User: I have an antibody Fv and the bacterial protein it is designed to bind. Numbers run sequentially along each chain shown.
Target, a two-component system response regulator: MLARILIVEDHPDSREILRIQIERLGYGVIEARSGEEAIEKALAQNPDLIIMDLRLPGINGIEATVVLKQSSNTSHIPVIAHSASREENCKAEALKAGMVEFLPKPTPPKVFAEVLQRHLGMSTEGQYRRAGGN
Starting antibody, heavy and light variable domains: VH: EVQLVESGGGLVKPGGSLRLSCAASGFDLNKYLIHWVRQAPGKGLEWVSSIYARFNAAYYADSVKGRFTISRDNSGNSLFLQMNSLRVEDTAVYYCARAIYGDSSDLDNNRLVNWGQGTLVTVSS VL: QSVLTQTPSASGTPGQRVTISCSGSRSILEDYSAYWFQQFPGAAPQLLIYRNNERPSGVPARFSGSKSDTSASLAISGLRSEDEAHYYCAAYLPSTLTWVFGGGTKVTVL

Computed backbone of the complex, before any changes:
Amino acid sequence: MLARILIVEDHPDSREILRIQIERLGYGVIEARSGEEAIEKALAQNPDLIIMDLRLPGINGIEATVVLKQSSNTSHIPVIAHSASREENCKAEALKAGMVEFLPKPTPPKVFAEVLQRHLGMSTEGQYRRAGGN
Amino acid sequence: EVQLVESGGGLVKPGGSLRLSCAASGFDLNKYLIHWVRQAPGKGLEWVSSIYARFNAAYYADSVKGRFTISRDNSGNSLFLQMNSLRVEDTAVYYCARAIYGDSSDLDNNRLVNWGQGTLVTVSS
Amino acid sequence: QSVLTQTPSASGTPGQRVTISCSGSRSILEDYSAYWFQQFPGAAPQLLIYRNNERPSGVPARFSGSKSDTSASLAISGLRSEDEAHYYCAAYLPSTLTWVFGGGTKVTVL
Repeated sequence: MLARILIVEDHPDSREILRIQIERLGYGVIEARSGEEAIEKALAQNPDLIIMDLRLPGINGIEATVVLKQSSNTSHIPVIAHSASREENCKAEALKAGMVEFLPKPTPPKVFAEVLQRHLGMSTEGQYRRAGGN
Repeated sequence: EVQLVESGGGLVKPGGSLRLSCAASGFDLNKYLIHWVRQAPGKGLEWVSSIYARFNAAYYADSVKGRFTISRDNSGNSLFLQMNSLRVEDTAVYYCARAIYGDSSDLDNNRLVNWGQGTLVTVSS
Repeated sequence: QSVLTQTPSASGTPGQRVTISCSGSRSILEDYSAYWFQQFPGAAPQLLIYRNNERPSGVPARFSGSKSDTSASLAISGLRSEDEAHYYCAAYLPSTLTWVFGGGTKVTVL
């Protein structure tokens, strides 16, 4: 079973581009358009990793991550910040919320592949761990 | 019409317990981050706790952590603040307030627009 | 202990401009937007200013806000007797879902 990545992005064109990019790396994709939807889908579909835009309608990506890290069902899921903001305080707030990495927009596909592999424990050549830990 | 109404305040001795409620009308309380904020007599405002009810996610100020617990009313549009091991310094008017969010382009988009009228808790021997 | 410091009082006569200041650490006011709340005696606080200088619908234009790295200001132009209230500055910290409030300033209309 392929690792499944929840991508959280409110702009439809940017979300489509990111979906295609992640699919080309050999991962399944779950999509969300808001912080609230990200939390709902993380709980319902148990993604292996979340790529979280910080600027979202409703609760922002930092707040959404705080919520995810409090629930025992989702606290283990690595969350990667994906943001056009390069301000140092945004990185600090993301790390305080429990995010494991901060990626700027844009991030080259090779860097995405390396970061995903690092936090999923898989090689860049598309090997995958067994999903669900059976 | 959006309203929040607190209730359950009263006089209690130190070490005692009270349960406050925050009843919401005109909106679904589960869809919003709700904050509890208190104000000691003649003093300023102090954040106490927050809950995002639909995710059962609750957060507490260090001064109340371990003593106060937010829960939701499973059958209604209400929240409860259970206050245990009360101290004299917990004496305050307790408000619940709804956060409203702005546009997606703003990381600091939280706004406390809707407040209840408050309920007084007095902790005295 | 408030991490946002306000002078405890300010006063003016009708028609004057009154300015209220709020100071705080770099990690609070530089990094986060300032908010202002108005509270009348016996009533709940009401949001007056958000995002440093934005007014919610229904707040008169005579209320204005500004912010620097470690200081925020609320100005009341054309002071009116109904402006007599307590005013609180605040900030919101998303990584902990917390609010911090200043100690408040009582505005008296003479």
Where does the antibody sit?

Advisor: Response regulators are bacterial signalling proteins switched by phosphorylation. Every structure and binding verdict here is computed, not measured. In the model, the heavy chain covers target helix residues Glu36, Ile39 and Glu40, the Leu54 to Asn60 loop, and Val66, Val67 and Gln70. The light chain covers target Glu63, Asn89 and Glu93. The site mixes greasy patches with several acidic residues. The starting antibody is our first template.

User: How does a variant with light-chain proline 94 to phenylalanine, serine 95 to glutamate and leucine 97 to histidine, all in CDR-L3, change affinity for the target?

Advisor: It is predicted to lower it, by a wide margin, so the template stays. In the template, Pro94 packs against target Glu63, Ser95 hydrogen-bonds to target Glu93 through both backbone and side chain, and Leu97 rests on target Glu63 and Val66. The variant's modelled pose is too uncertain to read new contacts. One likely problem is charge: Glu95 would face the acidic Glu93.

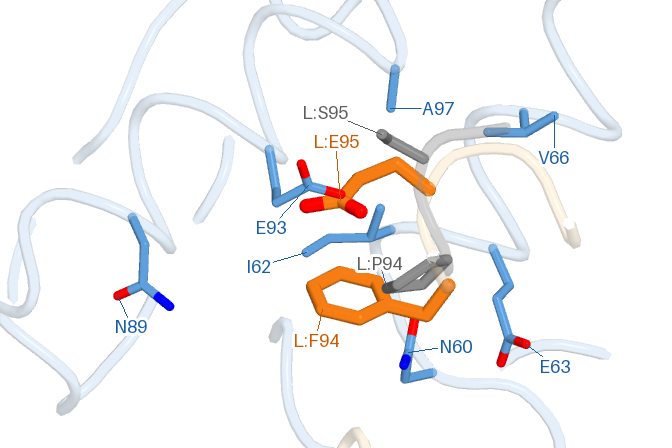
Light-chain serine 95 to glutamate and proline 94 to phenylalanine, old side chains gray and new ones orange, laid onto the earlier design's pose beside target Glu63 and Glu93 in blue. Only one of the repeated predictions is pictured each time, with dashes for its possible hydrogen bonds; a bond that most other predictions lack is treated as absent in the text.

User: Do light-chain tyrosine 32 to phenylalanine in CDR-L1, with tyrosine 92 to valine and serine 95 to threonine in CDR-L3, favour or disfavour binding?

Advisor: Together they are predicted to disfavour it strongly, and the template is kept. Tyr32 hydrogen-bonds to target Glu93, and Tyr92 does the same with target Glu63. Phenylalanine and valine have no hydroxyl to replace those bonds, which plausibly hurts. Threonine keeps one, so its part is unclear, and the variant's pose is again too uncertain to show contacts.

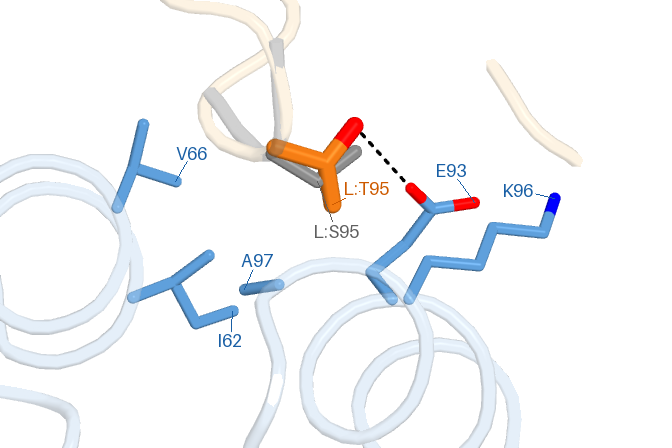
Light-chain serine 95 to threonine, near target Glu93, Lys96 and Ala97.

User: What's the binding outcome of heavy-chain tyrosine 52 to phenylalanine and phenylalanine 55 to aspartate in CDR-H2, plus serine 104 to aspartate in CDR-H3?

Advisor: A large predicted reduction; the template stands. Tyr52 loses its hydrogen bond to target Glu36, and Phe52 shifts onto target Ile39 and Val67. Phe55 had covered target Glu36, Ile39, Glu40 and Val67, but Asp55 touches only Val67. Asp104 loses Ser104's contacts with target Asp10, Leu56 and Pro57, and the neighbouring Arg54 drops its salt bridge to target Glu40. Putting an acid beside Glu36 and Glu40 probably costs both greasy contact and charge balance.

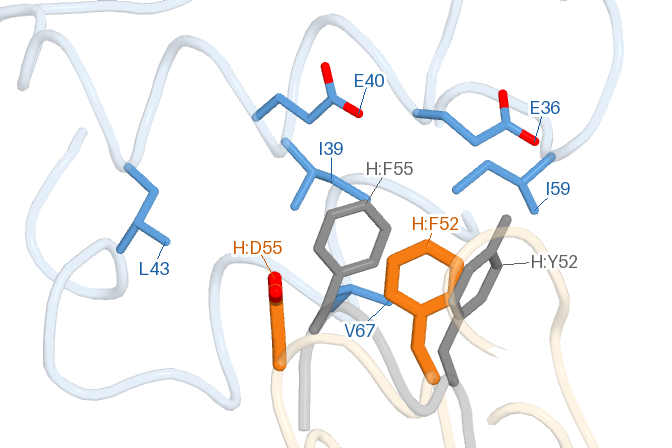
Heavy-chain phenylalanine 55 to aspartate and tyrosine 52 to phenylalanine, near target Glu36, Ile39, Glu40 and Val67.

User: How do heavy-chain leucine 33 to phenylalanine in CDR-H1, with serine 104 to proline and leucine 107 to methionine in CDR-H3, change affinity?

Advisor: They are predicted to raise it, so all three edits carry into the new template. Leu33 had no steady contact, while Phe33 packs on target Ile59 and Glu63. Pro104 gives up the bond to target Asp10 but makes a backbone hydrogen bond to target Arg55 and still meets Leu56. Met107 keeps its backbone bond to target Asn60 and now lies on Cys90 and Glu93. The larger ring at 33 plausibly helps by covering more greasy surface, though the edits are not separated.

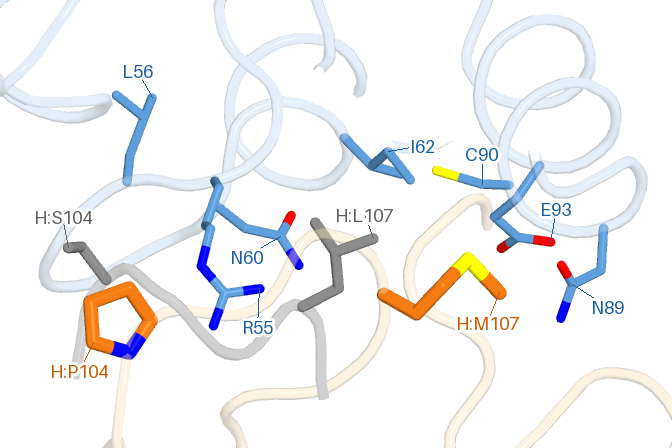
Heavy-chain leucine 107 to methionine and serine 104 to proline, near target Arg55, Leu56, Cys90 and Glu93.

User: Do heavy-chain methionine 107 back to leucine, light-chain serine 33 to glycine in CDR-L1 and light-chain proline 94 to glutamate favour or disfavour binding?

Advisor: The prediction is that they disfavour it strongly, and the template is unchanged. Met107 sits on target Cys90 and Glu93; light-chain Ser33 makes no steady contact; Pro94 now packs on target Ile62 and Glu93. The variant has no trustworthy pose, so its contacts are unknown. Glu94 would bring negative charge towards Glu93, a plausible part of the loss.

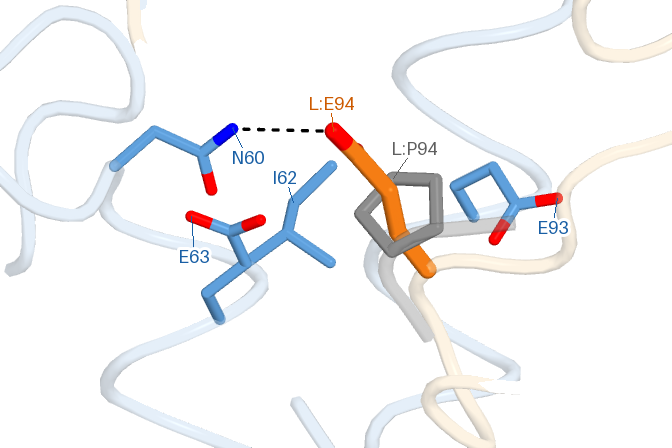
Light-chain proline 94 to glutamate, near target Ile62, Glu63 and Glu93.

User: What's the binding outcome of heavy-chain aspartate 108 to glutamate in CDR-H3, with light-chain leucine 93 to isoleucine and proline 94 to lysine in CDR-L3?

Advisor: A large reduction, by prediction, so the template remains. Asp108 had only a marginal contact with target Asn60, and Glu108 has none. Position 93 stays marginal. Lys94 keeps target Ile62 but not Glu93, despite its positive charge. Elsewhere, heavy-chain Phe33 loses target Glu63 and Pro104 loses its bond to Arg55. These changes don't fully explain so large a drop.

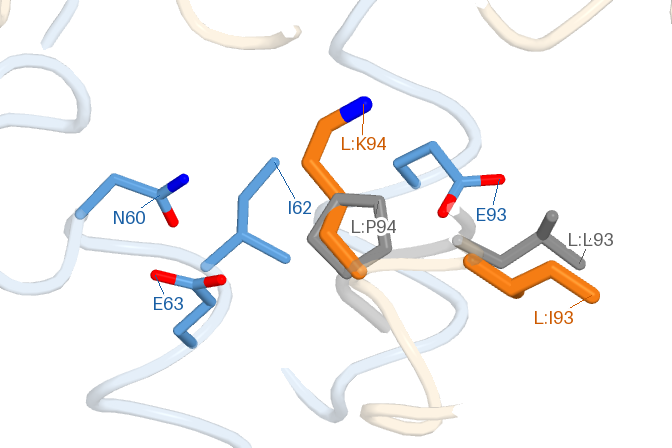
Light-chain proline 94 to lysine and leucine 93 to isoleucine, near target Ile62 and Glu93.

User: How do heavy-chain phenylalanine 55 to isoleucine and tyrosine 59 to serine in CDR-H2, plus asparagine 109 to valine in CDR-H3, change affinity?

Advisor: They are expected to lower it, and the template holds. Ile55 still finds greasy neighbours, target Ile39, Leu43 and Val67, but leaves Glu36 and Glu40. Ser59 gains a hydrogen bond to target Gln70. Asn109 had bonded through its side chain to the backbone of target Gly58; Val109 cannot, and makes no steady contact. That lost polar bond is a likely contributor, along with Tyr52's lost bond to Glu36.

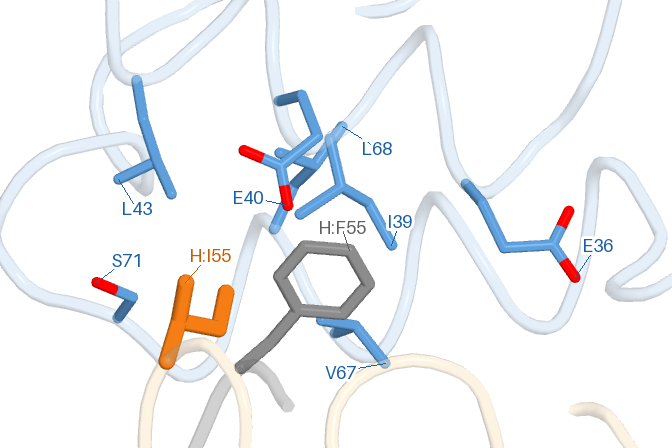
Heavy-chain phenylalanine 55 to isoleucine, near target Ile39, Leu43, Val67 and Ser71.

User: Do heavy-chain aspartate 106 to serine in CDR-H3, light-chain aspartate 31 to threonine in CDR-L1 and light-chain leucine 97 to isoleucine favour or disfavour binding?

Advisor: They are predicted to favour it, and all three join the template. Asp106 packed on target Leu54 and Cys90 and hydrogen-bonded to Ser85; Ser106 keeps Leu54 and makes a backbone bond to target Asn60. Thr31 still packs on target Asn89, while neighbouring Glu30 takes over the backbone bond there. Ile97 keeps target Glu63 and Val66. Removing two negative charges near an acidic surface may help, but no edit is isolated.

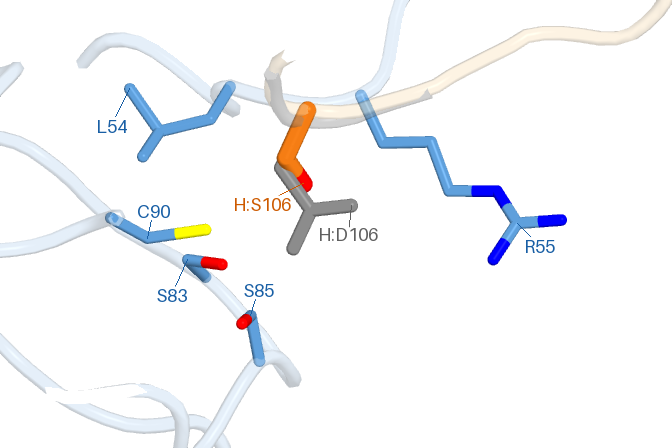
Heavy-chain aspartate 106 to serine, near target Leu54, Ser85 and Cys90.

User: What's the binding outcome of heavy-chain phenylalanine 55 to histidine, serine 105 to asparagine and serine 106 to tyrosine?

Advisor: A predicted reduction; the template stays. His55 in CDR-H2 hydrogen-bonds to target Glu40 and packs on Ile39, but loses Phe55's cover of Glu36 and Val67. In CDR-H3, position 105 remains marginal, while Tyr106 loses Ser106's contacts with target Leu54 and Asn60. Histidine's polar bond probably doesn't repay the greasy contact given up.

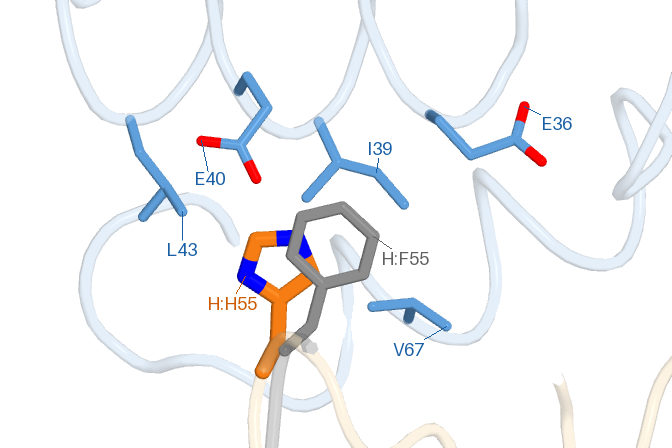
Heavy-chain phenylalanine 55 to histidine, near target Glu36, Ile39, Glu40 and Val67.

User: How do heavy-chain proline 104 to leucine, light-chain tyrosine 32 to phenylalanine and light-chain serine 95 to leucine change affinity?

Advisor: They are predicted to lower it greatly, leaving the template as it was. Leu104 loses steady contact with target Arg55 and Leu56. Phe32 still packs on target Glu93 but cannot hydrogen-bond to it. Leu95 keeps target Lys96 and Ala97 yet loses both of Ser95's bonds to Glu93. Leaving Glu93 without these polar partners is a likely cost.

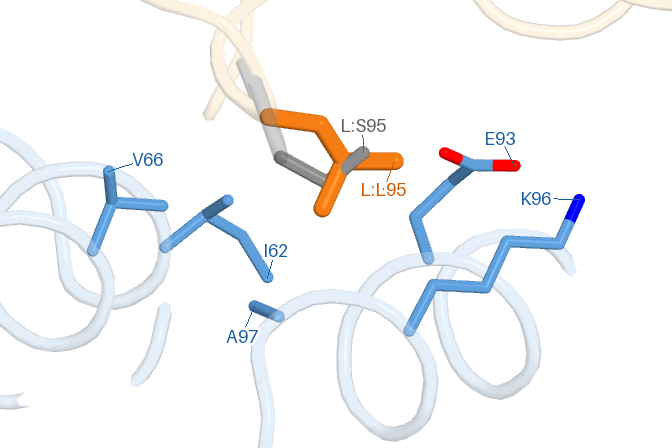
Light-chain serine 95 to leucine, near target Glu93, Lys96 and Ala97.

User: Do heavy-chain alanine 58 to isoleucine in CDR-H2, light-chain threonine 31 to isoleucine and light-chain proline 94 to arginine favour or disfavour binding?

Advisor: Neither, by prediction: the variant ranks about level, so the template is retained. Ile58 keeps Ala58's backbone bond to target Gln70. Ile31 stays on target Asn89 and reaches Glu93. Arg94 keeps Ile62 and forms a salt bridge with Glu93. Against that, heavy-chain Phe55 loses target Val67 and Ser106 loses its bond to Asn60, so gains and losses may roughly cancel.

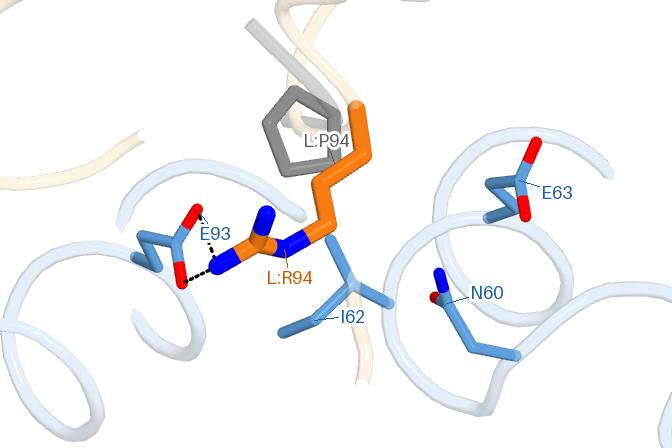
Light-chain proline 94 to arginine, near target Ile62, Glu63 and Glu93.

User: What's the binding outcome of heavy-chain alanine 58 to leucine, tyrosine 59 to arginine and tyrosine 101 to aspartate?

Advisor: A reduction is predicted, and the template is kept. In CDR-H2, Leu58 loses the backbone bond to target Gln70, and Arg59 loses Tyr59's packing on Val66 and Gln70. In CDR-H3, Asp101 bonds to the backbone of target Gly58 but gives up Ile59. Swapping two aromatic rings for charged side chains probably sacrifices greasy contact.

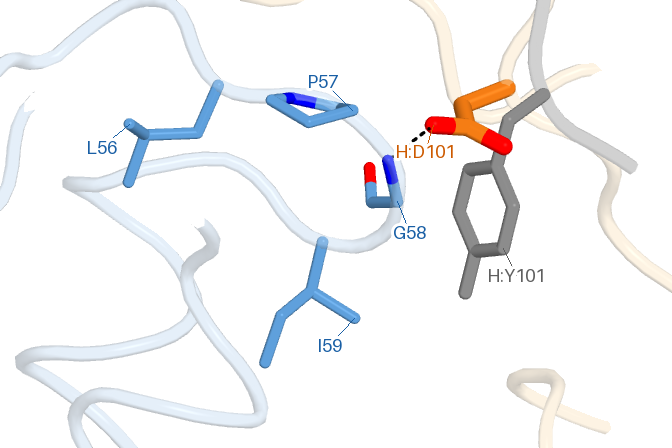
Heavy-chain tyrosine 101 to aspartate, near target Pro57, Gly58 and Ile59.

User: How do light-chain glutamate 30 to valine in CDR-L1, with tyrosine 92 to glutamine and isoleucine 97 to arginine in CDR-L3, change affinity?

Advisor: The expected effect is a large drop, so the template stays. Val30 loses the backbone bond to target Asn89. Gln92 only grazes target Glu63, where Tyr92 packed and hydrogen-bonded. Arg97 still lies on Glu63 and Val66, but no salt bridge appears. The weakened hold on Glu63 is a plausible cause.

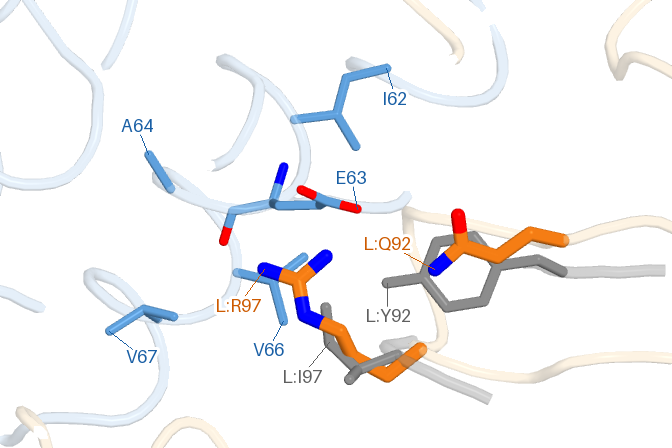
Light-chain isoleucine 97 to arginine and tyrosine 92 to glutamine, near target Glu63 and Val66.

User: Do heavy-chain asparagine 109 to serine, light-chain serine 95 to asparagine and light-chain isoleucine 97 to aspartate favour or disfavour binding?

Advisor: They are predicted to disfavour it strongly, and the template stands. Asn109 bonds to target Gly58's backbone and to Asn60, Ser95 to Glu93, and Ile97 packs on Glu63 and Val66. The variant's pose is too uncertain to show what replaces them. Asp97 would set an acid near Glu63 and against greasy Val66, a likely mismatch.

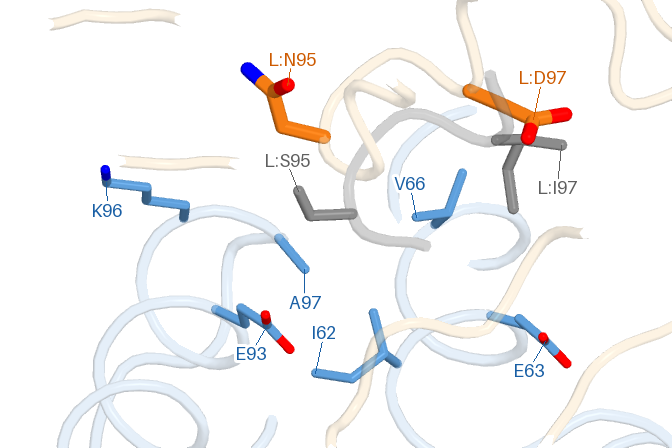
Light-chain serine 95 to asparagine and isoleucine 97 to aspartate, near target Glu63, Val66 and Glu93.

User: What's the binding outcome of heavy-chain tyrosine 52 to asparagine and arginine 54 to tyrosine in CDR-H2, with light-chain leucine 93 to threonine?

Advisor: A large reduction, according to the predictions; the template is unchanged. Asn52 loses both the bond to target Glu36 and the packing on Ile59. Tyr54 still packs on target Glu40 but cannot form Arg54's salt bridge. Light-chain position 93 stays marginal. Losing the positive charge opposite Glu40 probably matters, alongside the lost aromatic ring at 52.

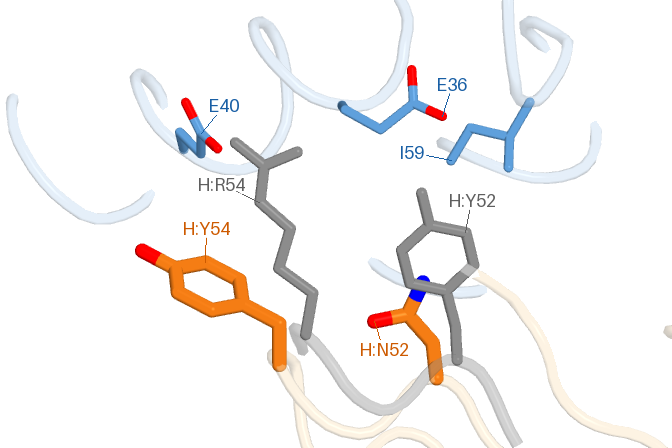
Heavy-chain tyrosine 52 to asparagine and arginine 54 to tyrosine, near target Glu36, Glu40 and Ile59.

User: How do heavy-chain phenylalanine 33 to proline, light-chain tyrosine 92 to lysine and light-chain isoleucine 97 to glutamine change affinity?

Advisor: They are predicted to lower it, so the template remains. Pro33 loses Phe33's packing on target Ile59. Lys92 exchanges Tyr92's hydrogen bond and packing for a salt bridge to Glu63. Gln97 keeps Glu63 and Val66 and adds a bond to Glu63's backbone. The new polar contacts evidently don't compensate in the model; the missing ring at 33 may be one reason.

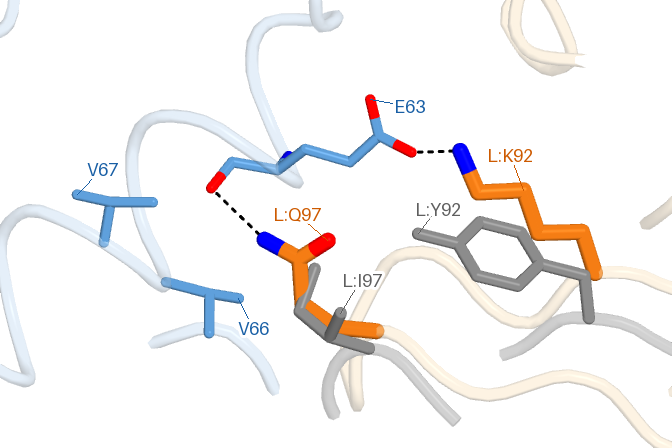
Light-chain isoleucine 97 to glutamine and tyrosine 92 to lysine, near target Glu63 and Val66.

User: Do heavy-chain tyrosine 52 to phenylalanine, heavy-chain asparagine 109 to alanine and light-chain serine 95 to glutamine favour or disfavour binding?

Advisor: They are predicted to disfavour it strongly, and the template is kept. Phe52 still packs on target Glu36 and Ile59 but lacks the hydrogen bond. Ala109 loses its contacts with Gly58 and Asn60. Gln95 keeps Lys96 and Ala97 but loses both bonds to Glu93. The shared loss of polar bonds is the likeliest explanation.

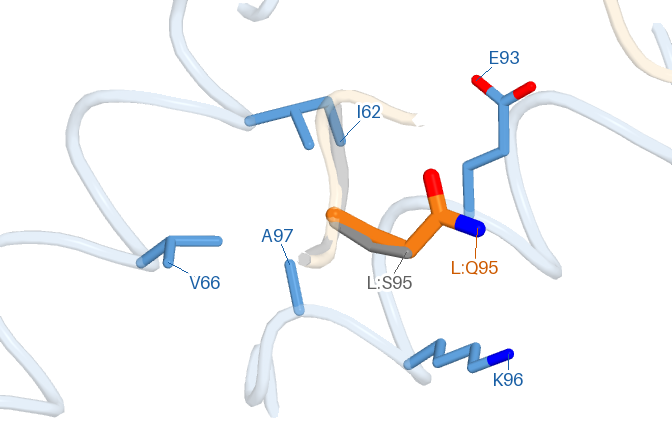
Light-chain serine 95 to glutamine, near target Glu93, Lys96 and Ala97.

User: Which design comes out best overall?

Advisor: The current template, predicted to be far better than the start. It carries heavy-chain Phe33, Pro104, Ser106 and Met107, and light-chain Thr31 and Ile97.
Best design, heavy and light variable domains: VH: EVQLVESGGGLVKPGGSLRLSCAASGFDLNKYFIHWVRQAPGKGLEWVSSIYARFNAAYYADSVKGRFTISRDNSGNSLFLQMNSLRVEDTAVYYCARAIYGDPSSMDNNRLVNWGQGTLVTVSS VL: QSVLTQTPSASGTPGQRVTISCSGSRSILETYSAYWFQQFPGAAPQLLIYRNNERPSGVPARFSGSKSDTSASLAISGLRSEDEAHYYCAAYLPSTITWVFGGGTKVTVL

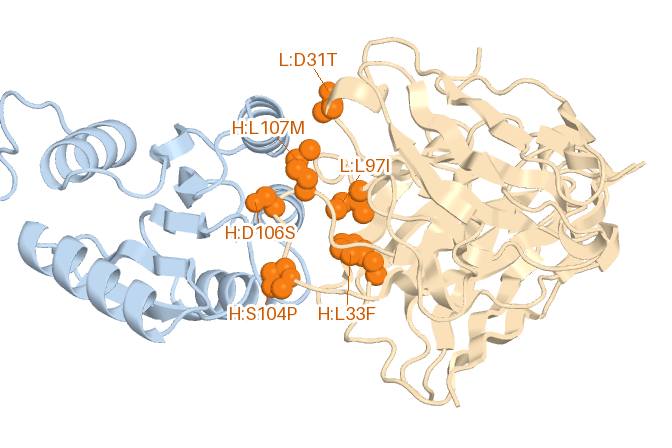
The whole modelled complex, target pale blue and antibody pale orange, with the side chains that differ from the start as orange spheres.

User: So what does this target want from a binder?

Advisor: The predictions favor aromatic and greasy side chains over the target's hydrophobic patches, with polar or positive partners for its acids. On the heavy chain, that means Phe33 on Ile59, Phe55 across Ile39 and Val67, and Tyr52 both packing on Ile59 and bonding to Glu36. Arg54 pairs with Glu40, and Asn109 holds the Gly58 to Asn60 loop. Pro104 and Ser106 suit the loop better than the replacements tried.

On the light chain, Tyr32 and Ser95 hold Glu93, and Tyr92 holds Glu63. Every replacement tried at Ser95 sits in a much weaker variant, though always alongside other edits. Position 97 favors a greasy residue against Val66. Positions 58 and 94 look more tolerant: isoleucine and arginine, respectively, appear in the variant that ranks level, though other replacements there come with losses.

Avoid adding acids opposite Glu36, Glu40, Glu63 or Glu93, and avoid trading a hydrogen-bonding side chain for a purely greasy one there. A new salt bridge is no guarantee either, as Lys92 shows. Because edits came in groups, these are leanings rather than proven single-residue effects.